# A helical minibinder against the Corynebacterium arsenical resistance operon repressor

The surface covered by the binder on the Corynebacterium arsenical resistance operon repressor was mostly helical: a patch of leucines, phenylalanines and other nonpolar side chains, bordered by polar residues and short loops. The binder, a 66-residue miniprotein, laid two helices across it.

Target sequence: MTSLAPTTSPLDVAQNPGPWRPVSDNPDFDHIVGVFKALADPTRLRLLHLVAQKGCEDVCGLELAEALGVSAPTVTHHMKKLIAMNLVKREQRGKWAYYSVNERLFTCIETLASDIIK

Starting binder sequence: SESEIIEKLEKKKKKYQKLAEDLLEKIDEKSDGDENVIIYYIKIIILILKQLMLNRKIKKIIKKIQ

Folding the sequences together gives this model.
Amino acid sequence: MTSLAPTTSPLDVAQNPGPWRPVSDNPDFDHIVGVFKALADPTRLRLLHLVAQKGCEDVCGLELAEALGVSAPTVTHHMKKLIAMNLVKREQRGKWAYYSVNERLFTCIETLASDIIK
Amino acid sequence: SESEIIEKLEKKKKKYQKLAEDLLEKIDEKSDGDENVIIYYIKIIILILKQLMLNRKIKKIIKKIQ
Repeated sequence: MTSLAPTTSPLDVAQNPGPWRPVSDNPDFDHIVGVFKALADPTRLRLLHLVAQKGCEDVCGLELAEALGVSAPTVTHHMKKLIAMNLVKREQRGKWAYYSVNERLFTCIETLASDIIK
Repeated sequence: SESEIIEKLEKKKKKYQKLAEDLLEKIDEKSDGDENVIIYYIKIIILILKQLMLNRKIKKIIKKIQ
């Protein structure tokens, strides 16, 4: 009989994840899941695609609204979700917001592709 | 030459752009009857990422010339 209980408590598991949880060992998985959730909408995919087409240039929210045939508040609503996942950056210039691709996303994707696919 | 390389990359970028646009139109047309909507989303995301990667590659070549 051991003087200590051999049973691992739920608290011990939460603080010291076992070898059965490889996903929790890579915080990029949680971010990747968030990215897919943010992109699981046709309007947000179109917005990201339009911004991506501009390359290094910013895109005004008004231009995006006109291109998609939606209201400016609708563009703002969807862009907030993309910004929360660090896919898009926003810069307020007077009355209008301007959007561009987050260059950090590209760096992360290249790093993951290099590490996973030789 | 660098000019020919940029032109080739721009053509590939336009190809991916067209493919992504076609898939986006299919999502609008097939709201409830397409069991493979998730596959369309994944393909579109990959095509957008490929366009973004080509943008960066073209930018690096242009900066190297200058």

In the starting model, the binder's first helix ran past target Pro42, Leu45, Arg46 and Gln53. Its second reached from target Phe36 and Leu39, across Leu48, His49 and Ala52, to Phe106 and Glu110. All structures and effects on binding here were computed, and none was measured. Each mutant was made from the incumbent, the best design up to that point, and compared with it.

## 1. Leucine 52 to glutamine

Changing binder leucine 52 to glutamine gave a mutant predicted to bind less strongly than the incumbent. From the second helix, the leucine had packed against target Ala52, Val101 and Phe106. The mutant could not be placed reliably, but an amide would presumably find little to replace its hydration among such nonpolar neighbours.

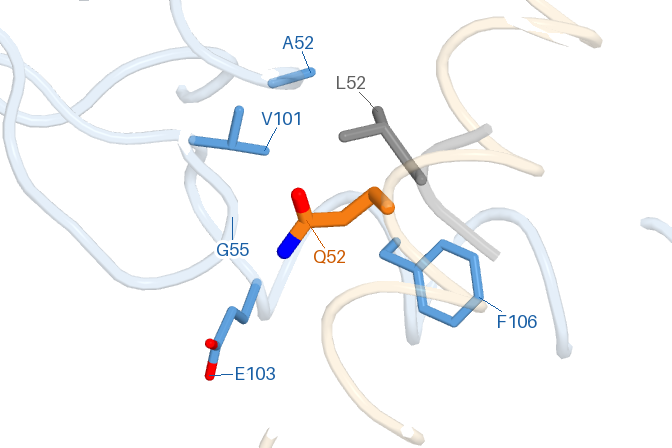
Leucine 52 to glutamine near target Ala52, Val101 and Phe106, with the old side chain gray, the new one orange and the target's residues blue. In every panel, a dashed line is a polar contact in that particular model; some don't hold up in repeat predictions, and the text doesn't count them.

## 2. Isoleucine 48 to glutamate

The predicted outcome for isoleucine 48 to glutamate was a loss. This isoleucine, a turn earlier on the second helix, had rested on target Leu48 and His49. No trustworthy pose emerged, so the cost of burying a carboxylate there remained only a likely explanation.

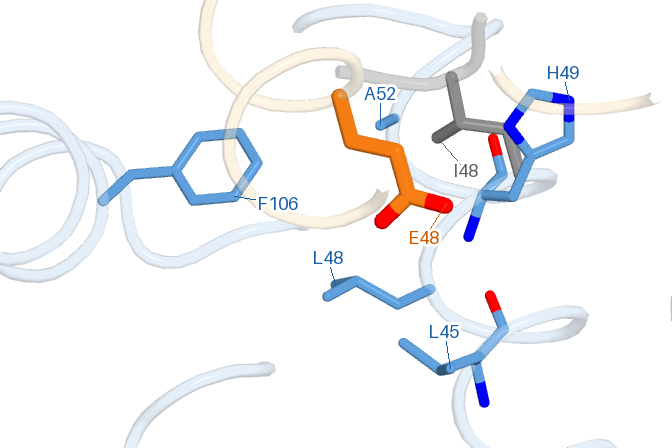
Isoleucine 48 to glutamate, with target Leu45, Leu48 and His49.

## 3. Asparagine 55 to threonine

Asparagine 55 to threonine kept computed affinity near baseline, and the incumbent stayed. On the second helix, the asparagine had hydrogen-bonded to the backbone of target Ala52; the threonine instead packed against Gly55 in a target loop. One contact may have compensated for the other.

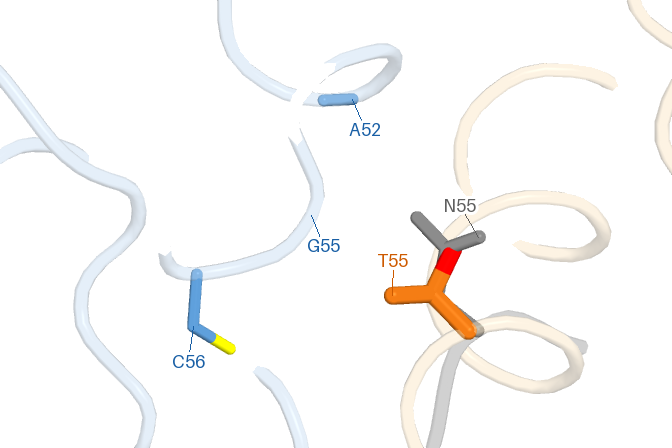
Asparagine 55 to threonine, with target Ala52, Gly55 and Cys56.

## 4. Alanine 20 to glutamine

The modelled interaction suffered when alanine 20 became glutamine. The alanine, on the first helix, had only grazed target His49. The mutant's placement was uncertain, though a longer side chain may simply have lacked room.

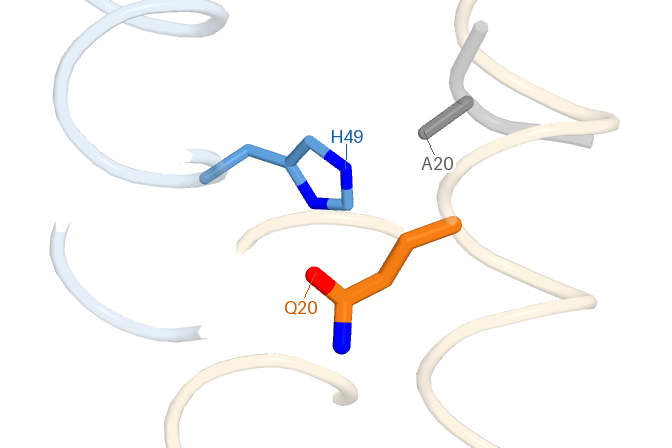
Alanine 20 to glutamine, beside target His49.

## 5. Aspartate 28 to phenylalanine

With aspartate 28 changed to phenylalanine, predicted affinity roughly matched the incumbent's, and the change was not kept. This first-helix aspartate had formed a salt bridge with target Arg46, which phenylalanine cannot make. The bridge may have been dispensable, but without a dependable pose I could not say whether anything replaced it.

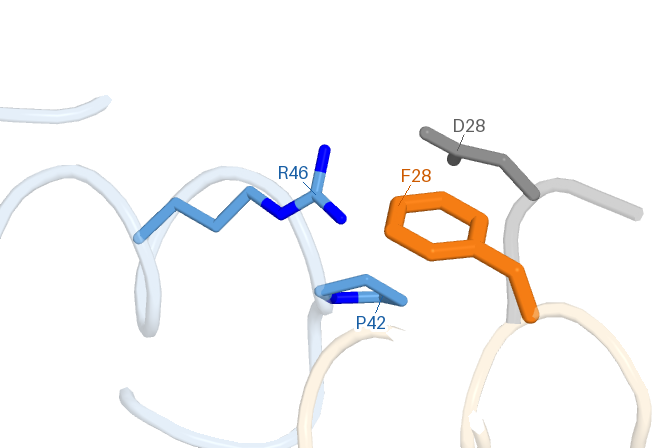
Aspartate 28 to phenylalanine, with target Pro42 and Arg46.

## 6. Serine 3 to glutamate

The serine 3 to glutamate mutant was predicted to bind more strongly and became the incumbent. Neither side chain made lasting contact with the target, so the interface offered no explanation. Glutamate often suits the beginning of a helix, and it may have steadied the first helix here.

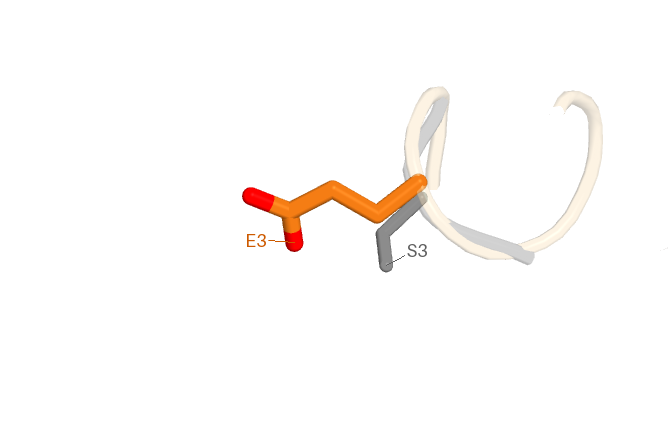
Serine 3 to glutamate, with the old binder laid onto the new pose and no target residue close enough to draw.

## 7. Lysine 60 to glutamate

Lysine 60 to glutamate was a wash for predicted binding and was left behind. Late in the second helix, neither residue engaged the target consistently, which probably explained the tolerance for a reversed charge.

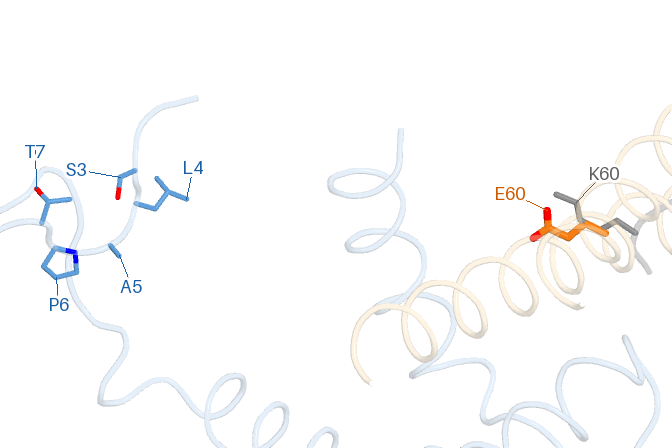
Lysine 60 to glutamate, with the target segment from Ser3 to Thr7.

## 8. Arginine 56 to tyrosine

Arginine 56 to tyrosine lowered computed affinity. The second-helix arginine had lain against target Phe106 and, in the starting model, had also paired with Glu103 and Glu110. Tyrosine offered a ring but no positive charge for this acidic neighbourhood. That was a possible cause, although the mutant yielded no reliable pose to examine.

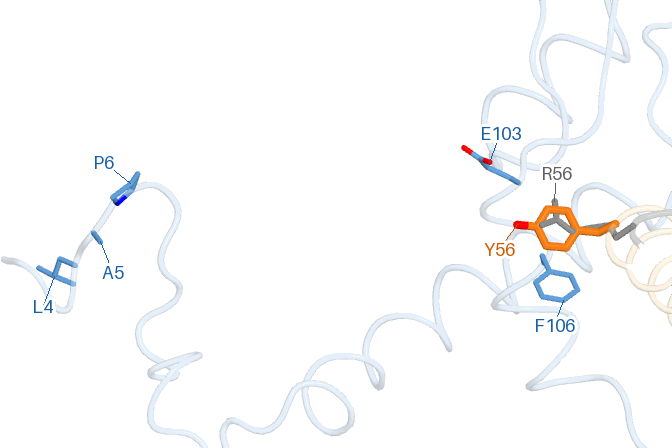
Arginine 56 to tyrosine, with target Glu103, Phe106 and Leu4 to Pro6.

## 9. Glutamate 10 to lysine, glutamine 17 to valine, aspartate 22 to tyrosine and isoleucine 44 to alanine

This mutant combined glutamate 10 to lysine, glutamine 17 to valine and aspartate 22 to tyrosine in the first helix with isoleucine 44 to alanine in the second. The modelled interaction benefited, and all four were carried forward.

Binder positions 10 and 22 had no persistent target contact before or after. Val17 still packed on target Gln53 but gave up the glutamine's hydrogen bond to it. Ala44 only brushed target Leu45, where the isoleucine had packed, and binder Ile48 now took up contact with that leucine. Binder Lys13 also gained hydrogen bonds to the backbone of target Ala52 and Gln53. Smaller side chains may have let the helices settle differently, but no single change could be credited.

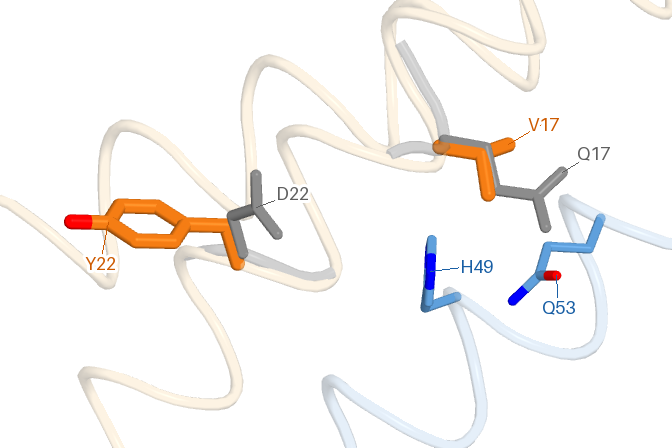
Glutamine 17 to valine and aspartate 22 to tyrosine, with target His49 and Gln53.

## 10. Isoleucine 48 to threonine

With isoleucine 48 changed to threonine, predicted affinity fell below the incumbent's. The isoleucine had spanned target Leu45, Leu48 and His49, whereas threonine reached only Leu48. A new hydrogen bond from binder Glu21 to target Gln53 apparently did not make up for it. As with glutamate, a polar group seemed ill suited to this site.

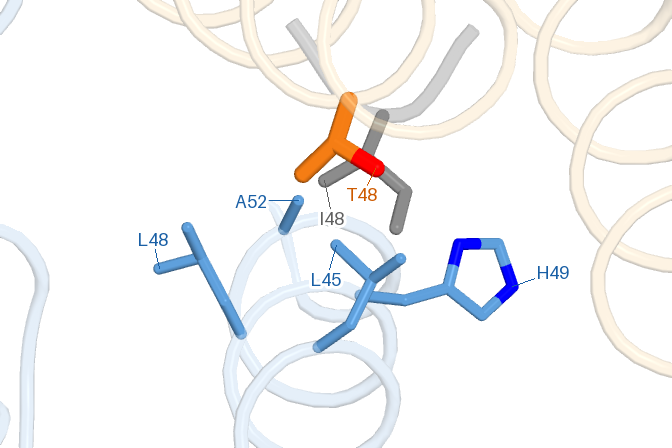
Isoleucine 48 to threonine, with target Leu45, Leu48, His49 and Ala52.

## 11. Leucine 54 to isoleucine

The leucine 54 to isoleucine mutant was expected to bind more strongly and took over as incumbent. This second-helix position had no stable contact with the target in either form, so the contacts left the gain unexplained.

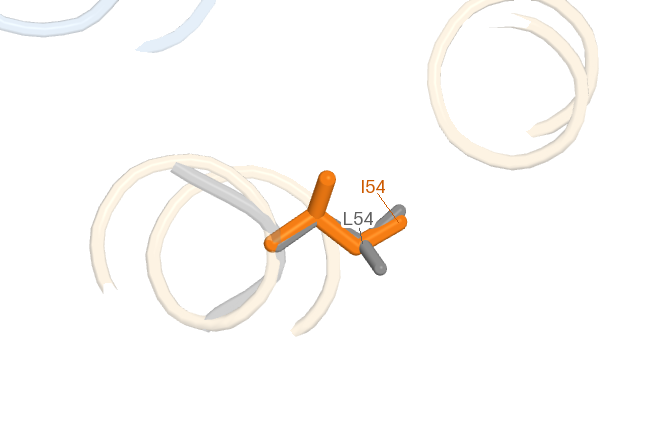
Leucine 54 to isoleucine, with no target residue near enough to be drawn.

## 12. Isoleucine 48 to threonine, with Ile54 present

On the new incumbent, isoleucine 48 to threonine came out as a large predicted loss. This time threonine touched both target Leu48 and His49, and binder Glu21 packed against His49 too, but the contact with target Leu45 again disappeared. Both threonine mutants suggested that the position needed isoleucine's nonpolar bulk.

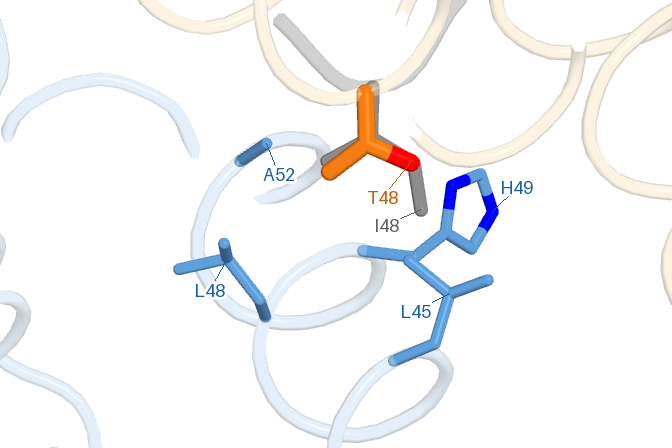
Isoleucine 48 to threonine in the Ile54 binder, with target Leu45, Leu48, His49 and Ala52.

## 13. Arginine 56 to lysine

Arginine 56 to lysine lowered computed affinity sharply. Yet lysine preserved both the packing on target Phe106 and the salt bridge to Glu110; what went was binder Gln51's contact with target Ala52. These contacts hardly accounted for so large a drop. Positive charge alone seemed insufficient, and arginine's flat guanidinium may have fitted better between the ring and the carboxylate.

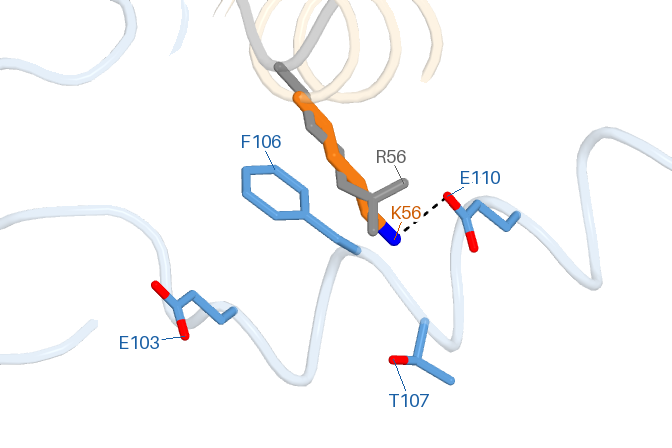
Arginine 56 to lysine, with target Glu103, Phe106 and Glu110.

## 14. Leucine 52 to methionine

The modelled interaction suffered badly with leucine 52 to methionine. Methionine kept the leucine's contacts with target Leu48 and Val101 but traded Ala52 and Phe106 for Leu87 and Leu105. Binder Met53 and Arg56 also came off target Phe106, and binder Val17 left target His49. Meanwhile, binder Ile46 met target Ile116 and Ile117, and binder Lys50 hydrogen-bonded to the backbone of target Ala113. I read this as a shifted interface, suggesting that leucine's shape mattered as well as its hydrophobicity.

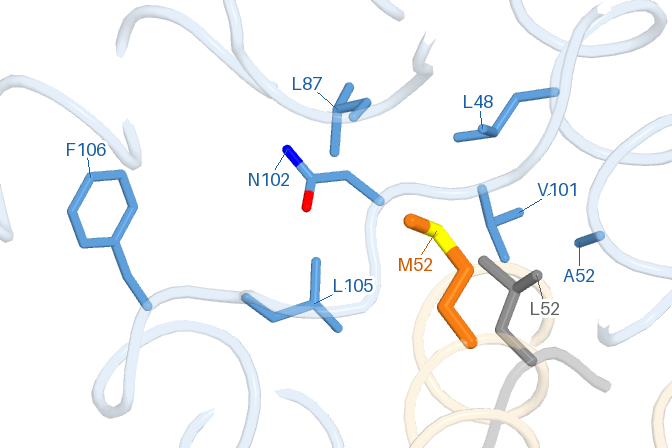
Leucine 52 to methionine, with target Leu48, Ala52, Leu87, Val101, Leu105 and Phe106.

## 15. Asparagine 55 to alanine

For asparagine 55 to alanine, predicted affinity dropped far below the incumbent's. Asparagine had both bonded to the backbone of target Ala52 and packed on Gly55, while alanine scarcely reached Gly55 and Cys56. Binder Lys13 and Gln51 also lost their packing on target Gln53 and Ala52, respectively. Since threonine had been tolerated in an earlier background without that hydrogen bond, alanine may just have been too small to hold the loop.

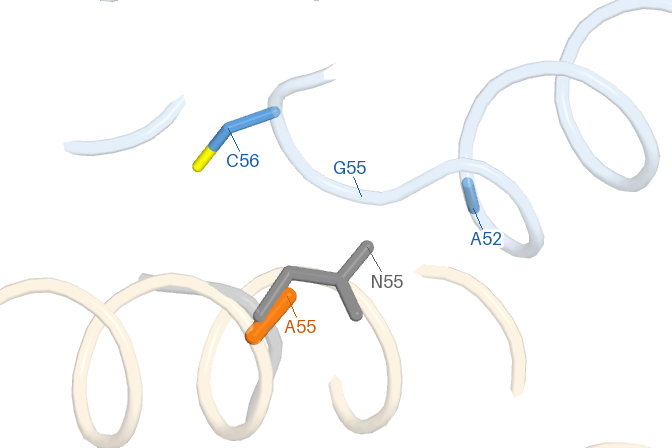
Asparagine 55 to alanine, with target Ala52, Gly55 and Cys56.

## 16. Lysine 59 to leucine

The lysine 59 to leucine mutant was predicted to bind about as strongly as the incumbent, which was retained. Near the end of the second helix, leucine kept the packing on target Cys56 but lost the salt bridge to Glu103. Binder Ala20 replaced Val17 against target His49, and binder Gln51 slipped off target Ala52. The peripheral salt bridge probably contributed little.

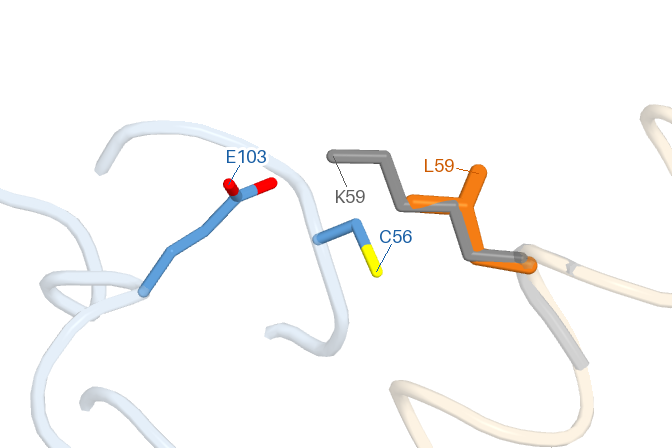
Lysine 59 to leucine, with target Cys56 and Glu103.

## 17. Arginine 56 to histidine

The computed outcome for arginine 56 to histidine was a heavy loss. The shorter, largely neutral histidine still lay on target Phe106 but made no bridge to Glu110, while binder Glu21 gained packing on target His49. Lysine had kept that bridge and also fared poorly, so arginine's reach, shape and charge probably mattered together.

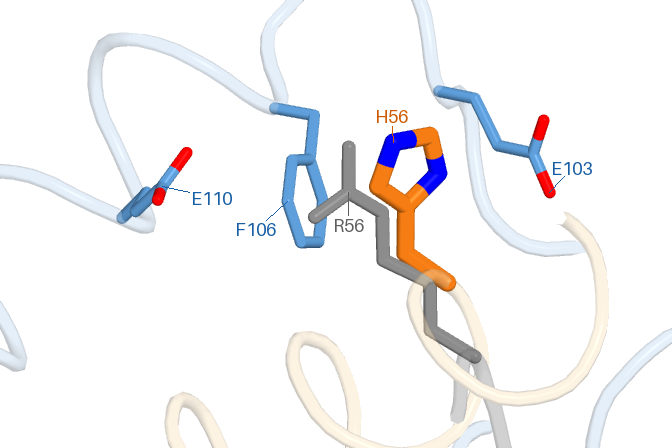
Arginine 56 to histidine, with target Glu103, Phe106 and Glu110.

## 18. Leucine 49 to phenylalanine

Leucine 49 to phenylalanine raised predicted affinity, and this mutant became the incumbent. From the second helix, leucine had packed on target Leu105 and Ile109; phenylalanine held both and extended to Leu39. The ring appeared to fill spare room between the target's helices.

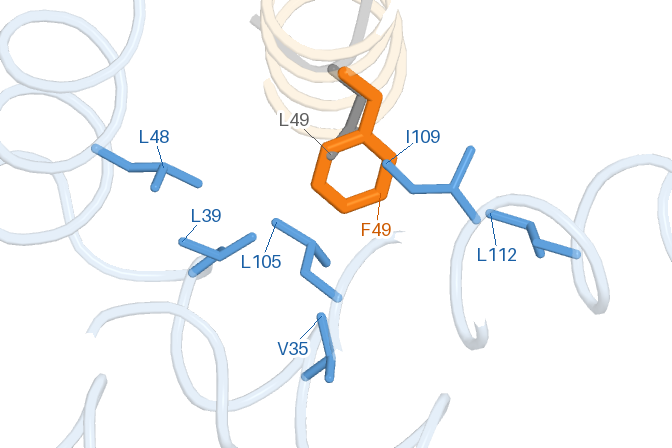
Leucine 49 to phenylalanine, with target Val35, Leu39, Leu105, Ile109 and Leu112.

## 19. Leucine 52 to phenylalanine

The modelled interaction suffered greatly with leucine 52 to phenylalanine. The ring retained target Val101 and Phe106 but lost Ala52, touching Gly55 and Glu103 instead. Binder Phe49 gained contact with target Phe106, but binder Lys13 lost its packing on target Gln53 and its hydrogen bonds to the backbone of Ala52 and Gln53. The extra bulk may have levered the binder away from that edge.

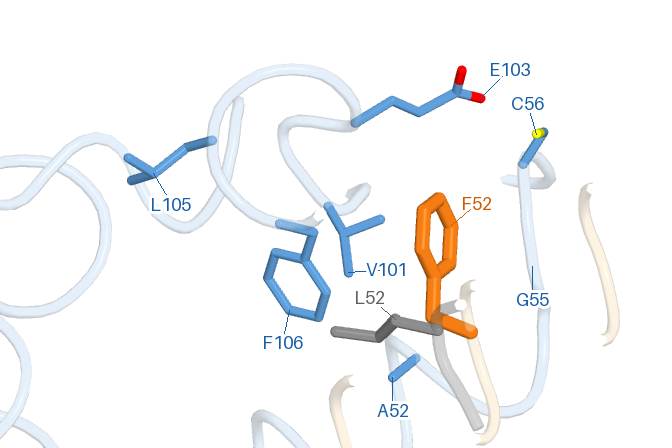
Leucine 52 to phenylalanine, with target Ala52, Gly55, Val101, Glu103 and Phe106.

## What this target wanted from a binder

The best design was mutant 18, carrying binder Glu3, Lys10, Val17, Tyr22, Ala44, Phe49 and Ile54. Its interface was modelled with confidence, and it was predicted to bind far better than the starting design.

Final binder sequence: SEEEIIEKLKKKKKKYVKLAEYLLEKIDEKSDGDENVIIYYIKAIILIFKQLMINRKIKKIIKKIQ

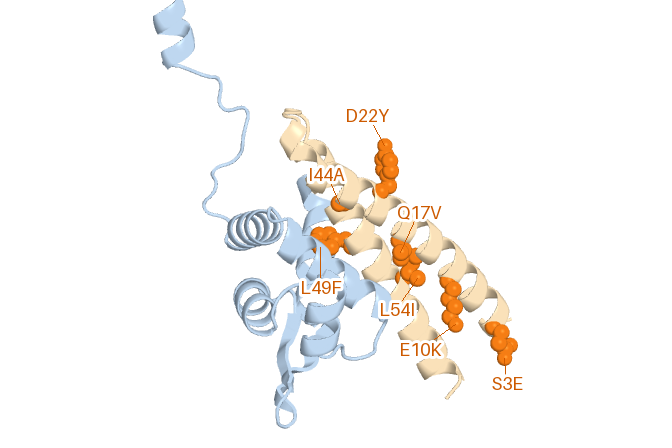
The final complex, with the target pale blue, the binder pale orange and the side chains that differ from the start as orange spheres.

The predictions favored a closely fitted nonpolar face on the binder's second helix: Ile48 over target Leu45, Leu48 and His49; Phe49 against target Leu39, Leu105 and Ile109; and Leu52 among target Ala52, Val101 and Phe106. Binder Leu24, Tyr41, Ile45 and Met53 extended the packing but were never varied.

At the rim, they favored arginine at binder position 56, against target Phe106 and Glu110, and a side chain at 55 able to reach the target loop, asparagine or perhaps threonine. Binder Lys13, Glu21 and Gln51 supplied further hydrogen bonds, untested directly, while the salt bridges from binder Lys59 and, less certainly, Asp28 looked negotiable.

In the binder, the predictions argued against polar residues at 48, glutamine at 20, alanine at 55, and every replacement tried for Leu52 or Arg56. Extra bulk was favored where there seemed to be room for it, at 49, but not one turn along at 52.